Minibinder design against a PTS EIIA type-4 domain-containing protein

The target is a PTS EIIA type-4 domain-containing protein from Eubacteriales.

Target sequence: MHMRTVILASHGHLASGMKNTVEMILGEQEALKAFDAYTTPECNVHDTLEAMLRQSDGECVIVTDVLGGSVNKEAVVFAAQPGVRVITGMNLTLVATLLTEEELPLDELVRTGIAEAQASIQQPEFVSKEEDF

Starting binder sequence: MSEAERRAYEREAARLQKEMIPLFRRLMHLGIGPKQSGLSNREWARQFDAVGDEYERVRAAYFATKAKLAQ

Co-folded model of the target and the binder:
């Protein structure tokens, strides 16, 4: 079994809130870690992410809140490391996919997670009587 | 609670968690609606309700089991 960690990193409490919601839906997830950036005056995003990566054995996917935001900018420097990927646009379907598709190779997991997340953001459409035919 | 009882509850919780995953994934895929699921409105509603009911039953059992471990 390949060890894999999902790190949620956000401005404020979005990351811990997402972890809570995911675990209400899927049960406890040991592989899921949350970092709520800028919630203390001594917060250092780079150093915190670096420490979390050092504590992880194996592959890691970092999910940030906002594309181009300061948390995302600090996270992307770690994408140069083998086995580390960064995705932005924190989304519950994305996180659930990353946690539950344990057998996918890392690059396929990232692609599938993004595709599933994008598909999950929509207005459901119903079949009209005319289209039923 | 004995250690054997605790381990039995831990195994049951793990089993229920593994059962929840495919049910939740079916709900995610059904959640895109009947048109994109390739189903009639009636068949979609029937499947969505049936899978949802089973998922909630399994999830409730999971958290009831976890509650026993917390005592």

All structures and binding effects here are model predictions, and experiments might show something different.

1. The first candidate changes E to R at position 10, in the binder's first helix. Its predicted binding is about equivalent to that of the reference, the best design so far, which here is the starting binder. Neither side chain keeps a contact with the target, which probably explains why reversing the charge matters so little. The substitution is not kept.

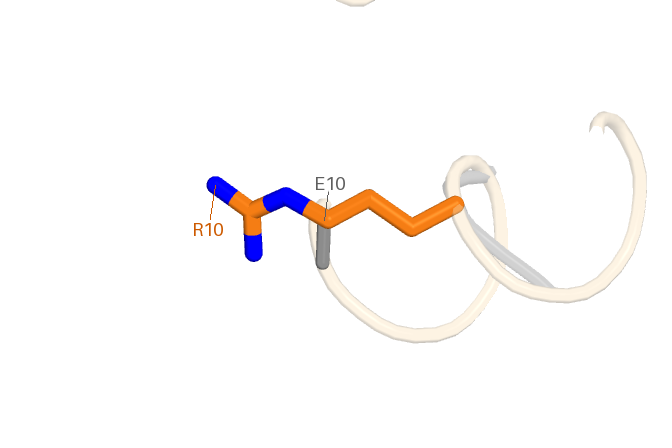
E to R at position 10, with no target residue near enough to draw; close-ups show old side chains in gray, new ones in orange and target residues in blue. Each close-up shows one of several predicted models, with close polar atoms joined by dashes; some don't hold up in repeat predictions, and the text doesn't count them.

2. M to F at position 28, in the first helix, strengthens predicted binding. The methionine rests against target T93, while the phenylalanine reaches both T93 and E116, and binder F24 gains contact with target A96. The larger ring plausibly covers this helical surface better, outweighing contacts that binder P34 and K35 lose with the target loop at E125 and F126. This candidate becomes the reference.

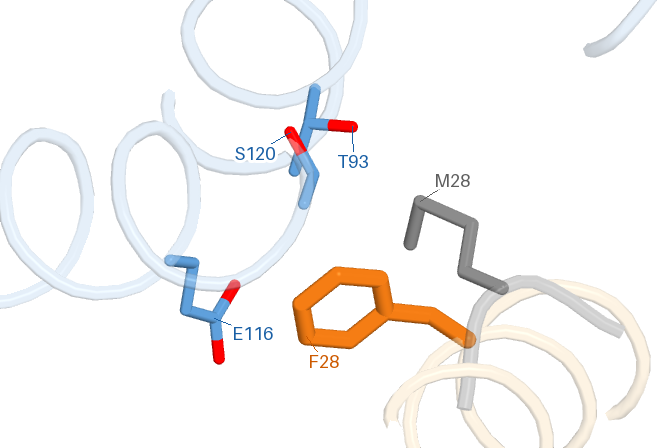
M to F at position 28, with target T93, E116 and S120.

3. With R to K at position 25, the binder seems in the model to hold the target less strongly than the reference does. This first-helix arginine lies against target E101 and forms salt bridges with both E101 and E116. Lysine keeps only the bridge to E101. The charge is the same, so the likely difference is arginine's longer reach and broad guanidinium group, which can serve both glutamates. R25 stays.

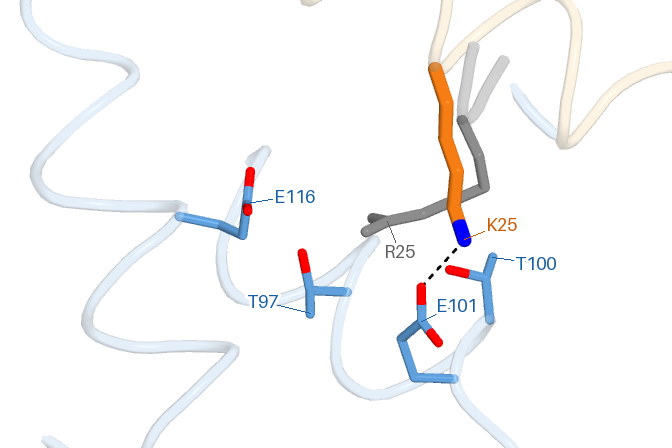
R to K at position 25, with target T97, T100, E101 and E116.

4. With Q to E at position 17 and R to K at position 25, predicted affinity falls far below the reference. The model cannot place this binder reliably, so there are no new contacts to read. In the reference, Q17 in the first helix hydrogen-bonds to the backbone of target L26 and E28. Glutamate cannot donate such bonds and brings negative charge near target E28, which may be why the pair fares worse than the lysine alone. Neither is kept.

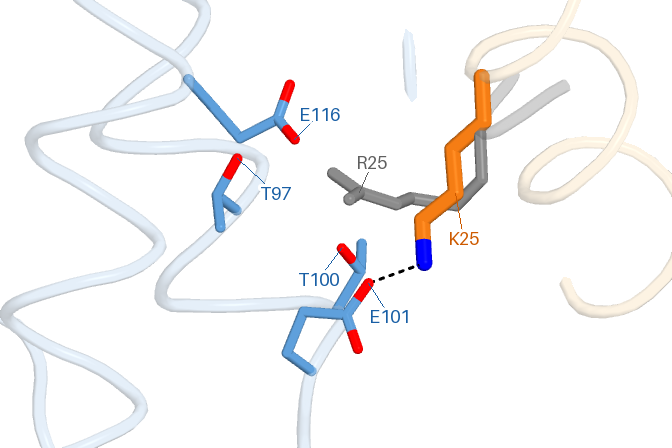
R to K at position 25, one of this candidate's substitutions, with target T97, T100, E101 and E116.

5. F to L at position 24, in the first helix, comes out worse than the reference in predicted binding. The phenylalanine sits against target I25, L26 and A96, whereas leucine no longer reaches A96. Binder M20 also loses target L26, and binder F28 loses target E116. Although contacts return at the target's E125 loop, the smaller side chain appears to underfill this hydrophobic patch. F24 is retained.

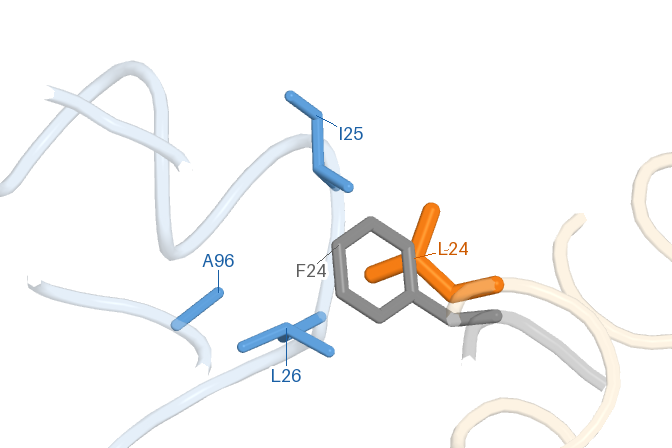
F to L at position 24, with target I25, L26 and A96.

6. P to R at position 34, in the first helix, together with A to Q at position 45, in the second, strengthens predicted binding. Before, P34 contacts target V127 and A45 contacts target K129. Both new side chains only graze V127, while binder I32 gains contact with target A119. Replacing proline may relax the helix, and arginine suits the acidic surroundings, but the contacts do not clearly explain the gain and neither substitution is tested alone. Both pass into the new reference.

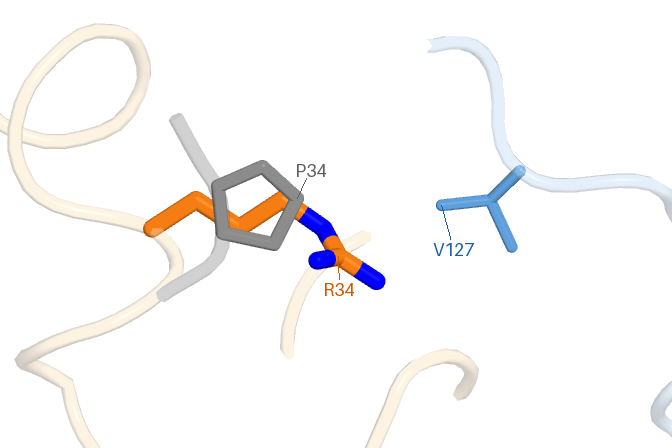
P to R at position 34, with target V127.

7. The variant with N to D at position 41, in the second helix, seems to bind about as strongly as the reference in the model. The asparagine hydrogen-bonds to target E131, near the end of the chain, and the aspartate finds no lasting partner. That peripheral bond apparently contributes little. The reference is unchanged.

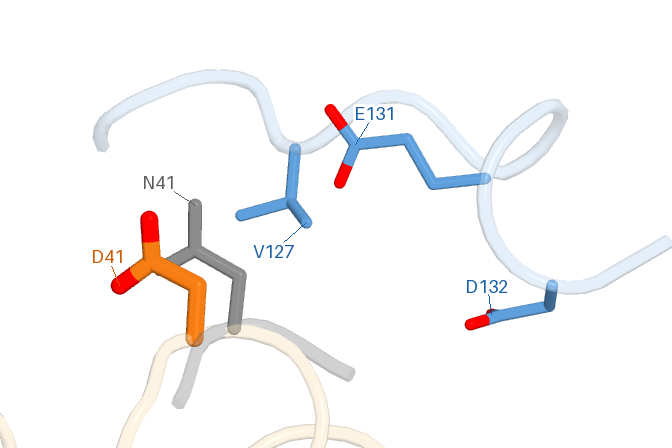
N to D at position 41, with target V127, E131 and D132.

8. With Q to D at position 17 and F to D at position 28, predicted affinity decreases. The shorter D17 loses the backbone hydrogen bonds and only brushes target residues 26 to 29. D28 contacts and hydrogen-bonds to target T93 but gives up the ring's contacts with target E116 and S120. Both substitutions bring negative charge toward an acidic surface, and either could be responsible. They are discarded.

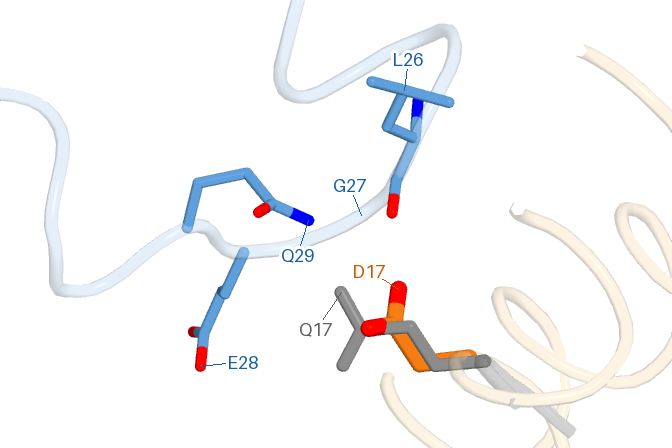
Q to D at position 17, with target L26, G27, E28 and Q29.

9. F to Y at position 24, combined with Y to F at position 55 in the second helix, is predicted to be about equivalent to the reference. Y24 keeps target L26 and A96 and trades I25 for T100. Without its hydroxyl, position 55 loses a hydrogen bond to the backbone of target I25 and leans on that residue instead. Keeping both aromatic rings may be enough, or opposing effects may cancel. The pair is not adopted.

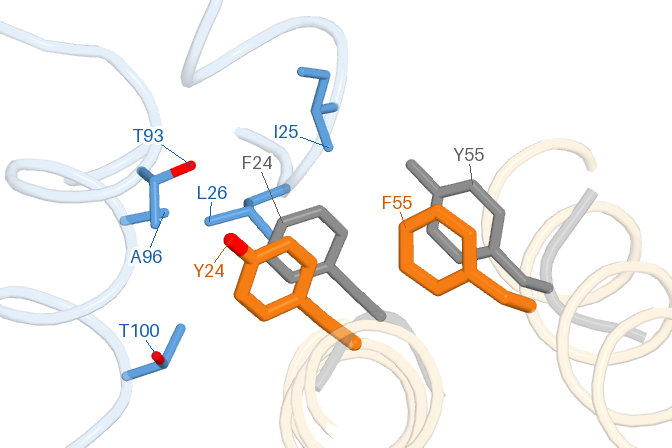
F to Y at position 24 and Y to F at position 55, with target I25, L26, T93, A96 and T100.

10. R to Y at position 59 and F to A at position 63, both in the second helix, greatly weaken predicted binding. No dependable model of the complex emerges. In the reference both residues engage target M24, R59 by a hydrogen bond to its backbone and F63 by nonpolar packing. Disturbing both plausibly unseats this helix, though their shares cannot be separated. R59 and F63 stay.

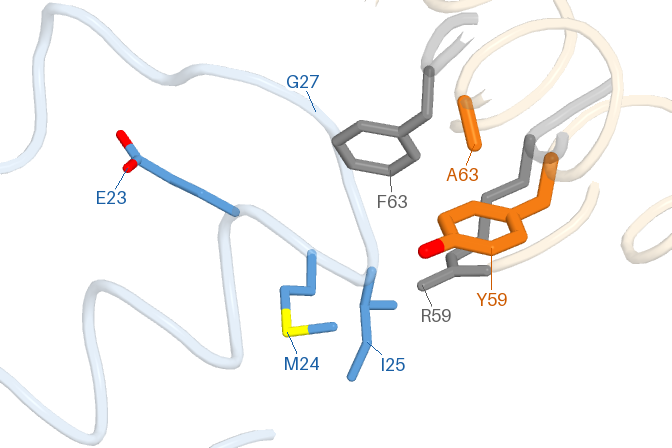
R to Y at position 59 and F to A at position 63, with target E23, M24, I25 and G27.

11. With E to Q at position 12, the modelled binder seems to hold the target about as well as the reference does. Like position 10, this first-helix site has no persistent contact before or after, so removing its charge probably goes unfelt at the interface. The substitution is left out.

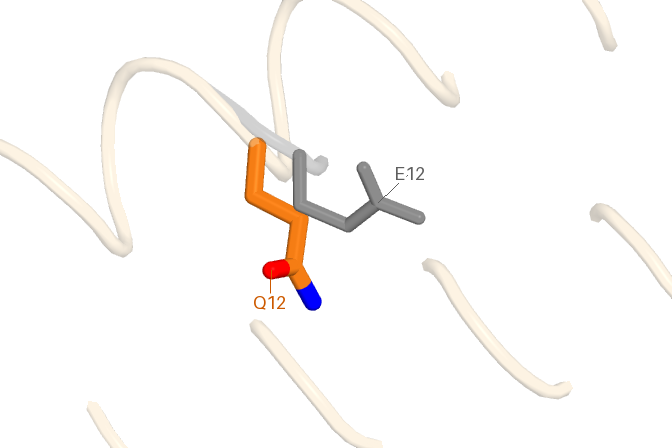
E to Q at position 12, with no target residue near enough to draw.

12. With K to R at position 35, in the first helix, predicted affinity roughly matches the reference. Either residue forms a salt bridge with target E125. Unlike position 25, this site has a lone acidic partner, and either basic side chain appears to satisfy it. K35 remains.

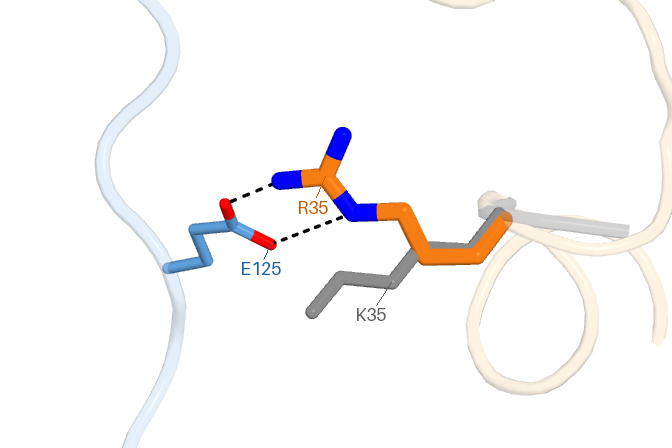
K to R at position 35, with target E125.

13. Q to E at position 17 and R to K at position 25, now made on the reference from candidate 6, give far worse predicted binding. This time the contacts can be read. E17 exchanges the bonds to the target's L26 and E28 backbone for one to target Q29. K25 keeps the salt bridge to target E101 and engages T100, but loses arginine's links to T97 and E116. The replacement contacts appear to be poor substitutes, and the pair is again dropped.

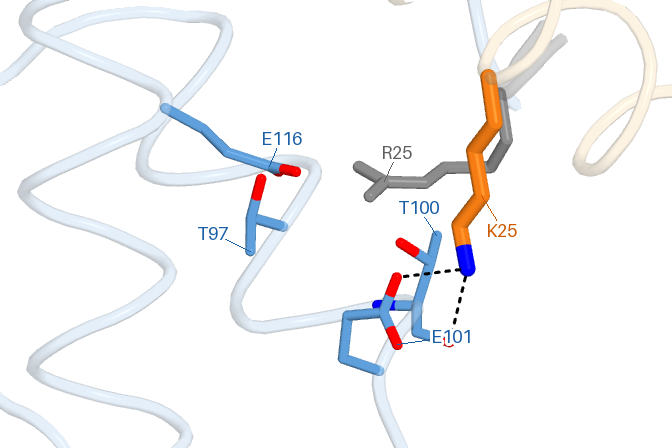
R to K at position 25 in this candidate, with target T97, T100, E101 and E116.

14. R to E at position 59 sharply weakens predicted binding, and the model finds no trustworthy placement for the binder. Arginine hydrogen-bonds to the backbone of target M24, near the end of a helix, where carbonyl oxygens tend to be exposed. Glutamate has no hydrogen to donate and would probably be repelled there. This lone substitution shows how sensitive position 59 is, and R59 stays.

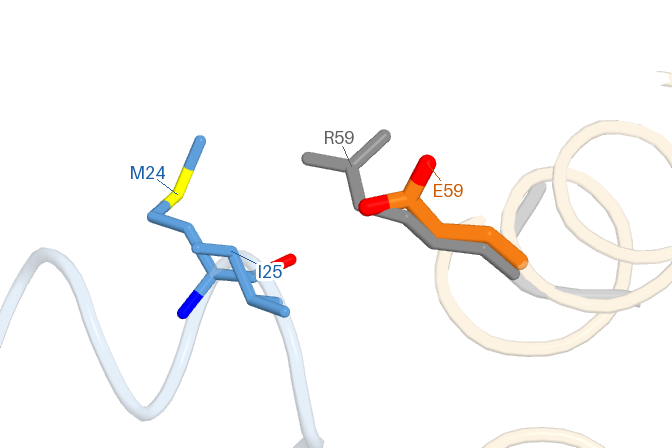
R to E at position 59, with target M24 and I25.

15. The variant with I to F at position 32 and R to E at position 34, both in the first helix, seems to bind less strongly than the reference in the model. F32 touches target A119 just as isoleucine does. R34 only skims target V127, whereas E34 sits close to the like charge of target E125. Repulsion is a reasonable explanation, although the bulkier ring may also contribute. Neither is carried forward.

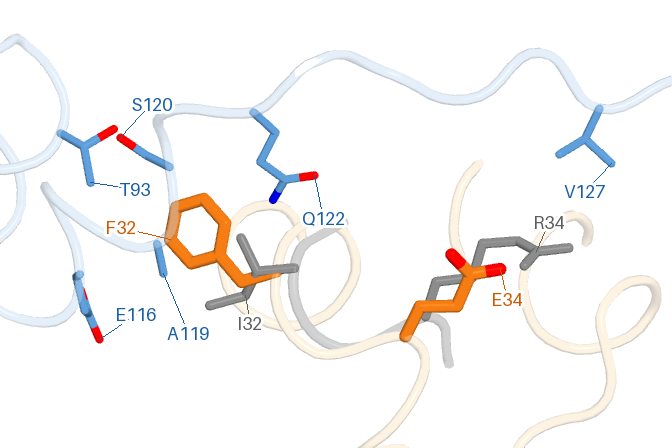
I to F at position 32 and R to E at position 34, with target T93, E116, A119, S120, Q122 and V127.

16. With I to K at position 32 and F to N at position 63, predicted affinity drops far below the reference. Lysine still lies against target A119. The small, polar N63, however, hardly reaches target M24, and binder R59 loses its bond to that residue's backbone. As in candidate 10, this suggests that the hold on M24 matters, though the lysine may share the blame. The reference stands.

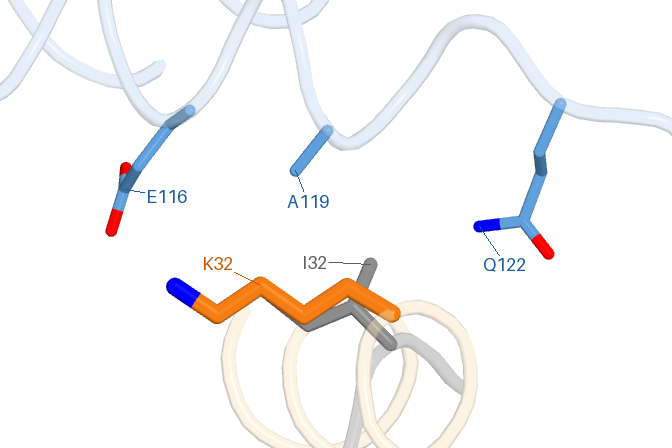
I to K at position 32, with target E116, A119 and Q122.

17. H to E at position 29, in the first helix, with K to L at position 66, in the second, is predicted to bind worse than the reference. The histidine's light touch on target E116 disappears, as does the lysine's salt bridge with target E28. Both substitutions make the binder more negative opposite a glutamate, so either could account for the loss. Both are set aside.

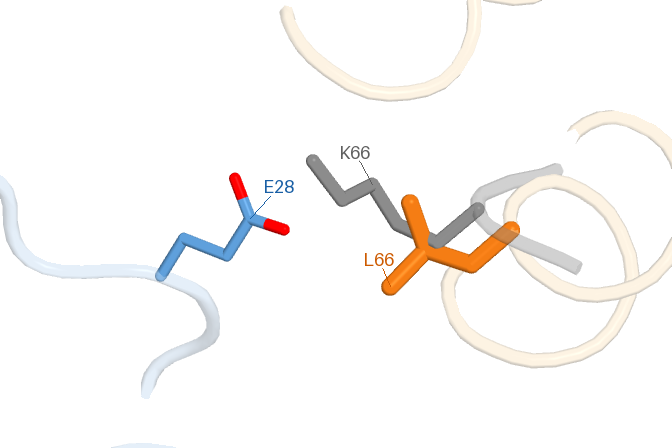
K to L at position 66, with target E28.

18. P to F at position 22 and F to I at position 28, both in the first helix, strengthen predicted binding. Position 22 has no regular target contact either way, and I28 keeps target T93 while losing E116 and S120. Nearby, binder I21 gains contact with target L26, binder R25 packs against target T97, and the binder's G31 backbone bonds to target Q122, although binder F24 loses target A96. Removing a proline or trimming the ring may let the helix settle better, but the credit cannot be divided. This candidate becomes the reference.

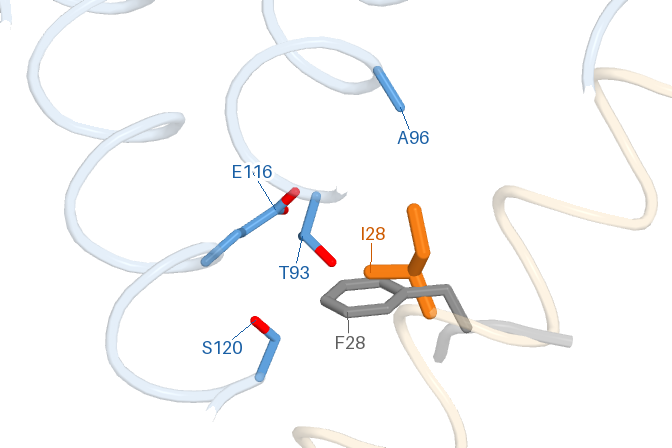
F to I at position 28, with target T93, A96, E116 and S120.

19. With Q to H at position 17 and Q to F at position 45, the binder seems in the model to hold the target less strongly than the reference does. H17 preserves the backbone bonds to target L26 and E28 and adds contact with G27. In this reference Q45 lies against target F126 and V127 and bonds to the V127 backbone, whereas F45 merely touches V127. Binder W44 and F48 also lose target F126, and binder Y62 loses its bond to target E28. Position 45 looks the likelier cause, though it is not isolated. Neither substitution is kept.

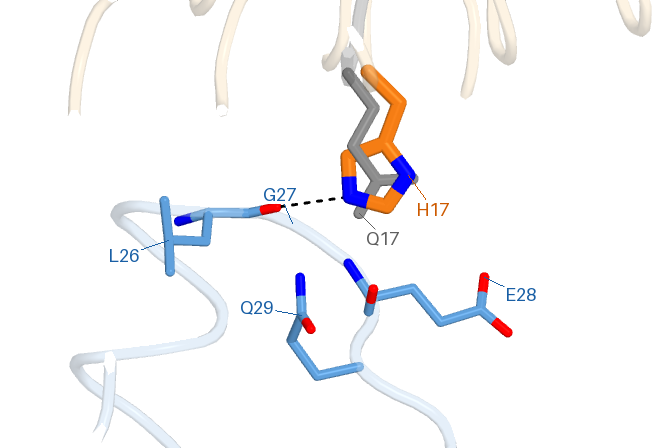
Q to H at position 17, with target L26, G27, E28 and Q29.

The best design is candidate 18, which has a confidently modelled interface and is predicted to bind far better than the starting binder. It carries P to F at position 22, M to I at position 28, P to R at position 34 and A to Q at position 45.

Final binder sequence: MSEAERRAYEREAARLQKEMIFLFRRLIHLGIGRKQSGLSNREWQRQFDAVGDEYERVRAAYFATKAKLAQ

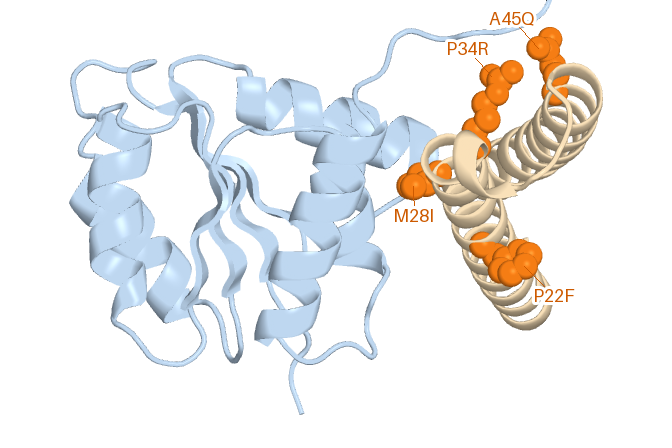
The final complex, with the target in pale blue, the binder in pale orange and the side chains that differ from the start as orange spheres.

The predictions favor a binder that grips the target stretch from M24 to E28 with both hydrogen bonds and nonpolar packing. Binder R59 and a hydrogen-bond donor such as Q17 engage its backbone, supported by Y55 and Y62, while aromatic rings at positions 24 and 63 cover its hydrophobic side chains. On the neighboring target helices, the predictions favor arginine at binder position 25 to span E101 and E116, a hydrophobic residue at 28 against T93, and isoleucine at 32 against A119. At the target loop from E125 to V127, the best design uses R34, a polar Q45 and the rings of W44 and F48.

The predictions disfavor glutamate at binder position 59, lysine at 25 and leucine at 24. On the evidence of paired substitutions, they also argue against acidic residues at 17, 28, 29 or 34, a small side chain at 63, phenylalanine at 45 and loss of the positive charge at 66. The substitutions tried at 10, 12, 35 and 41 make little predicted difference.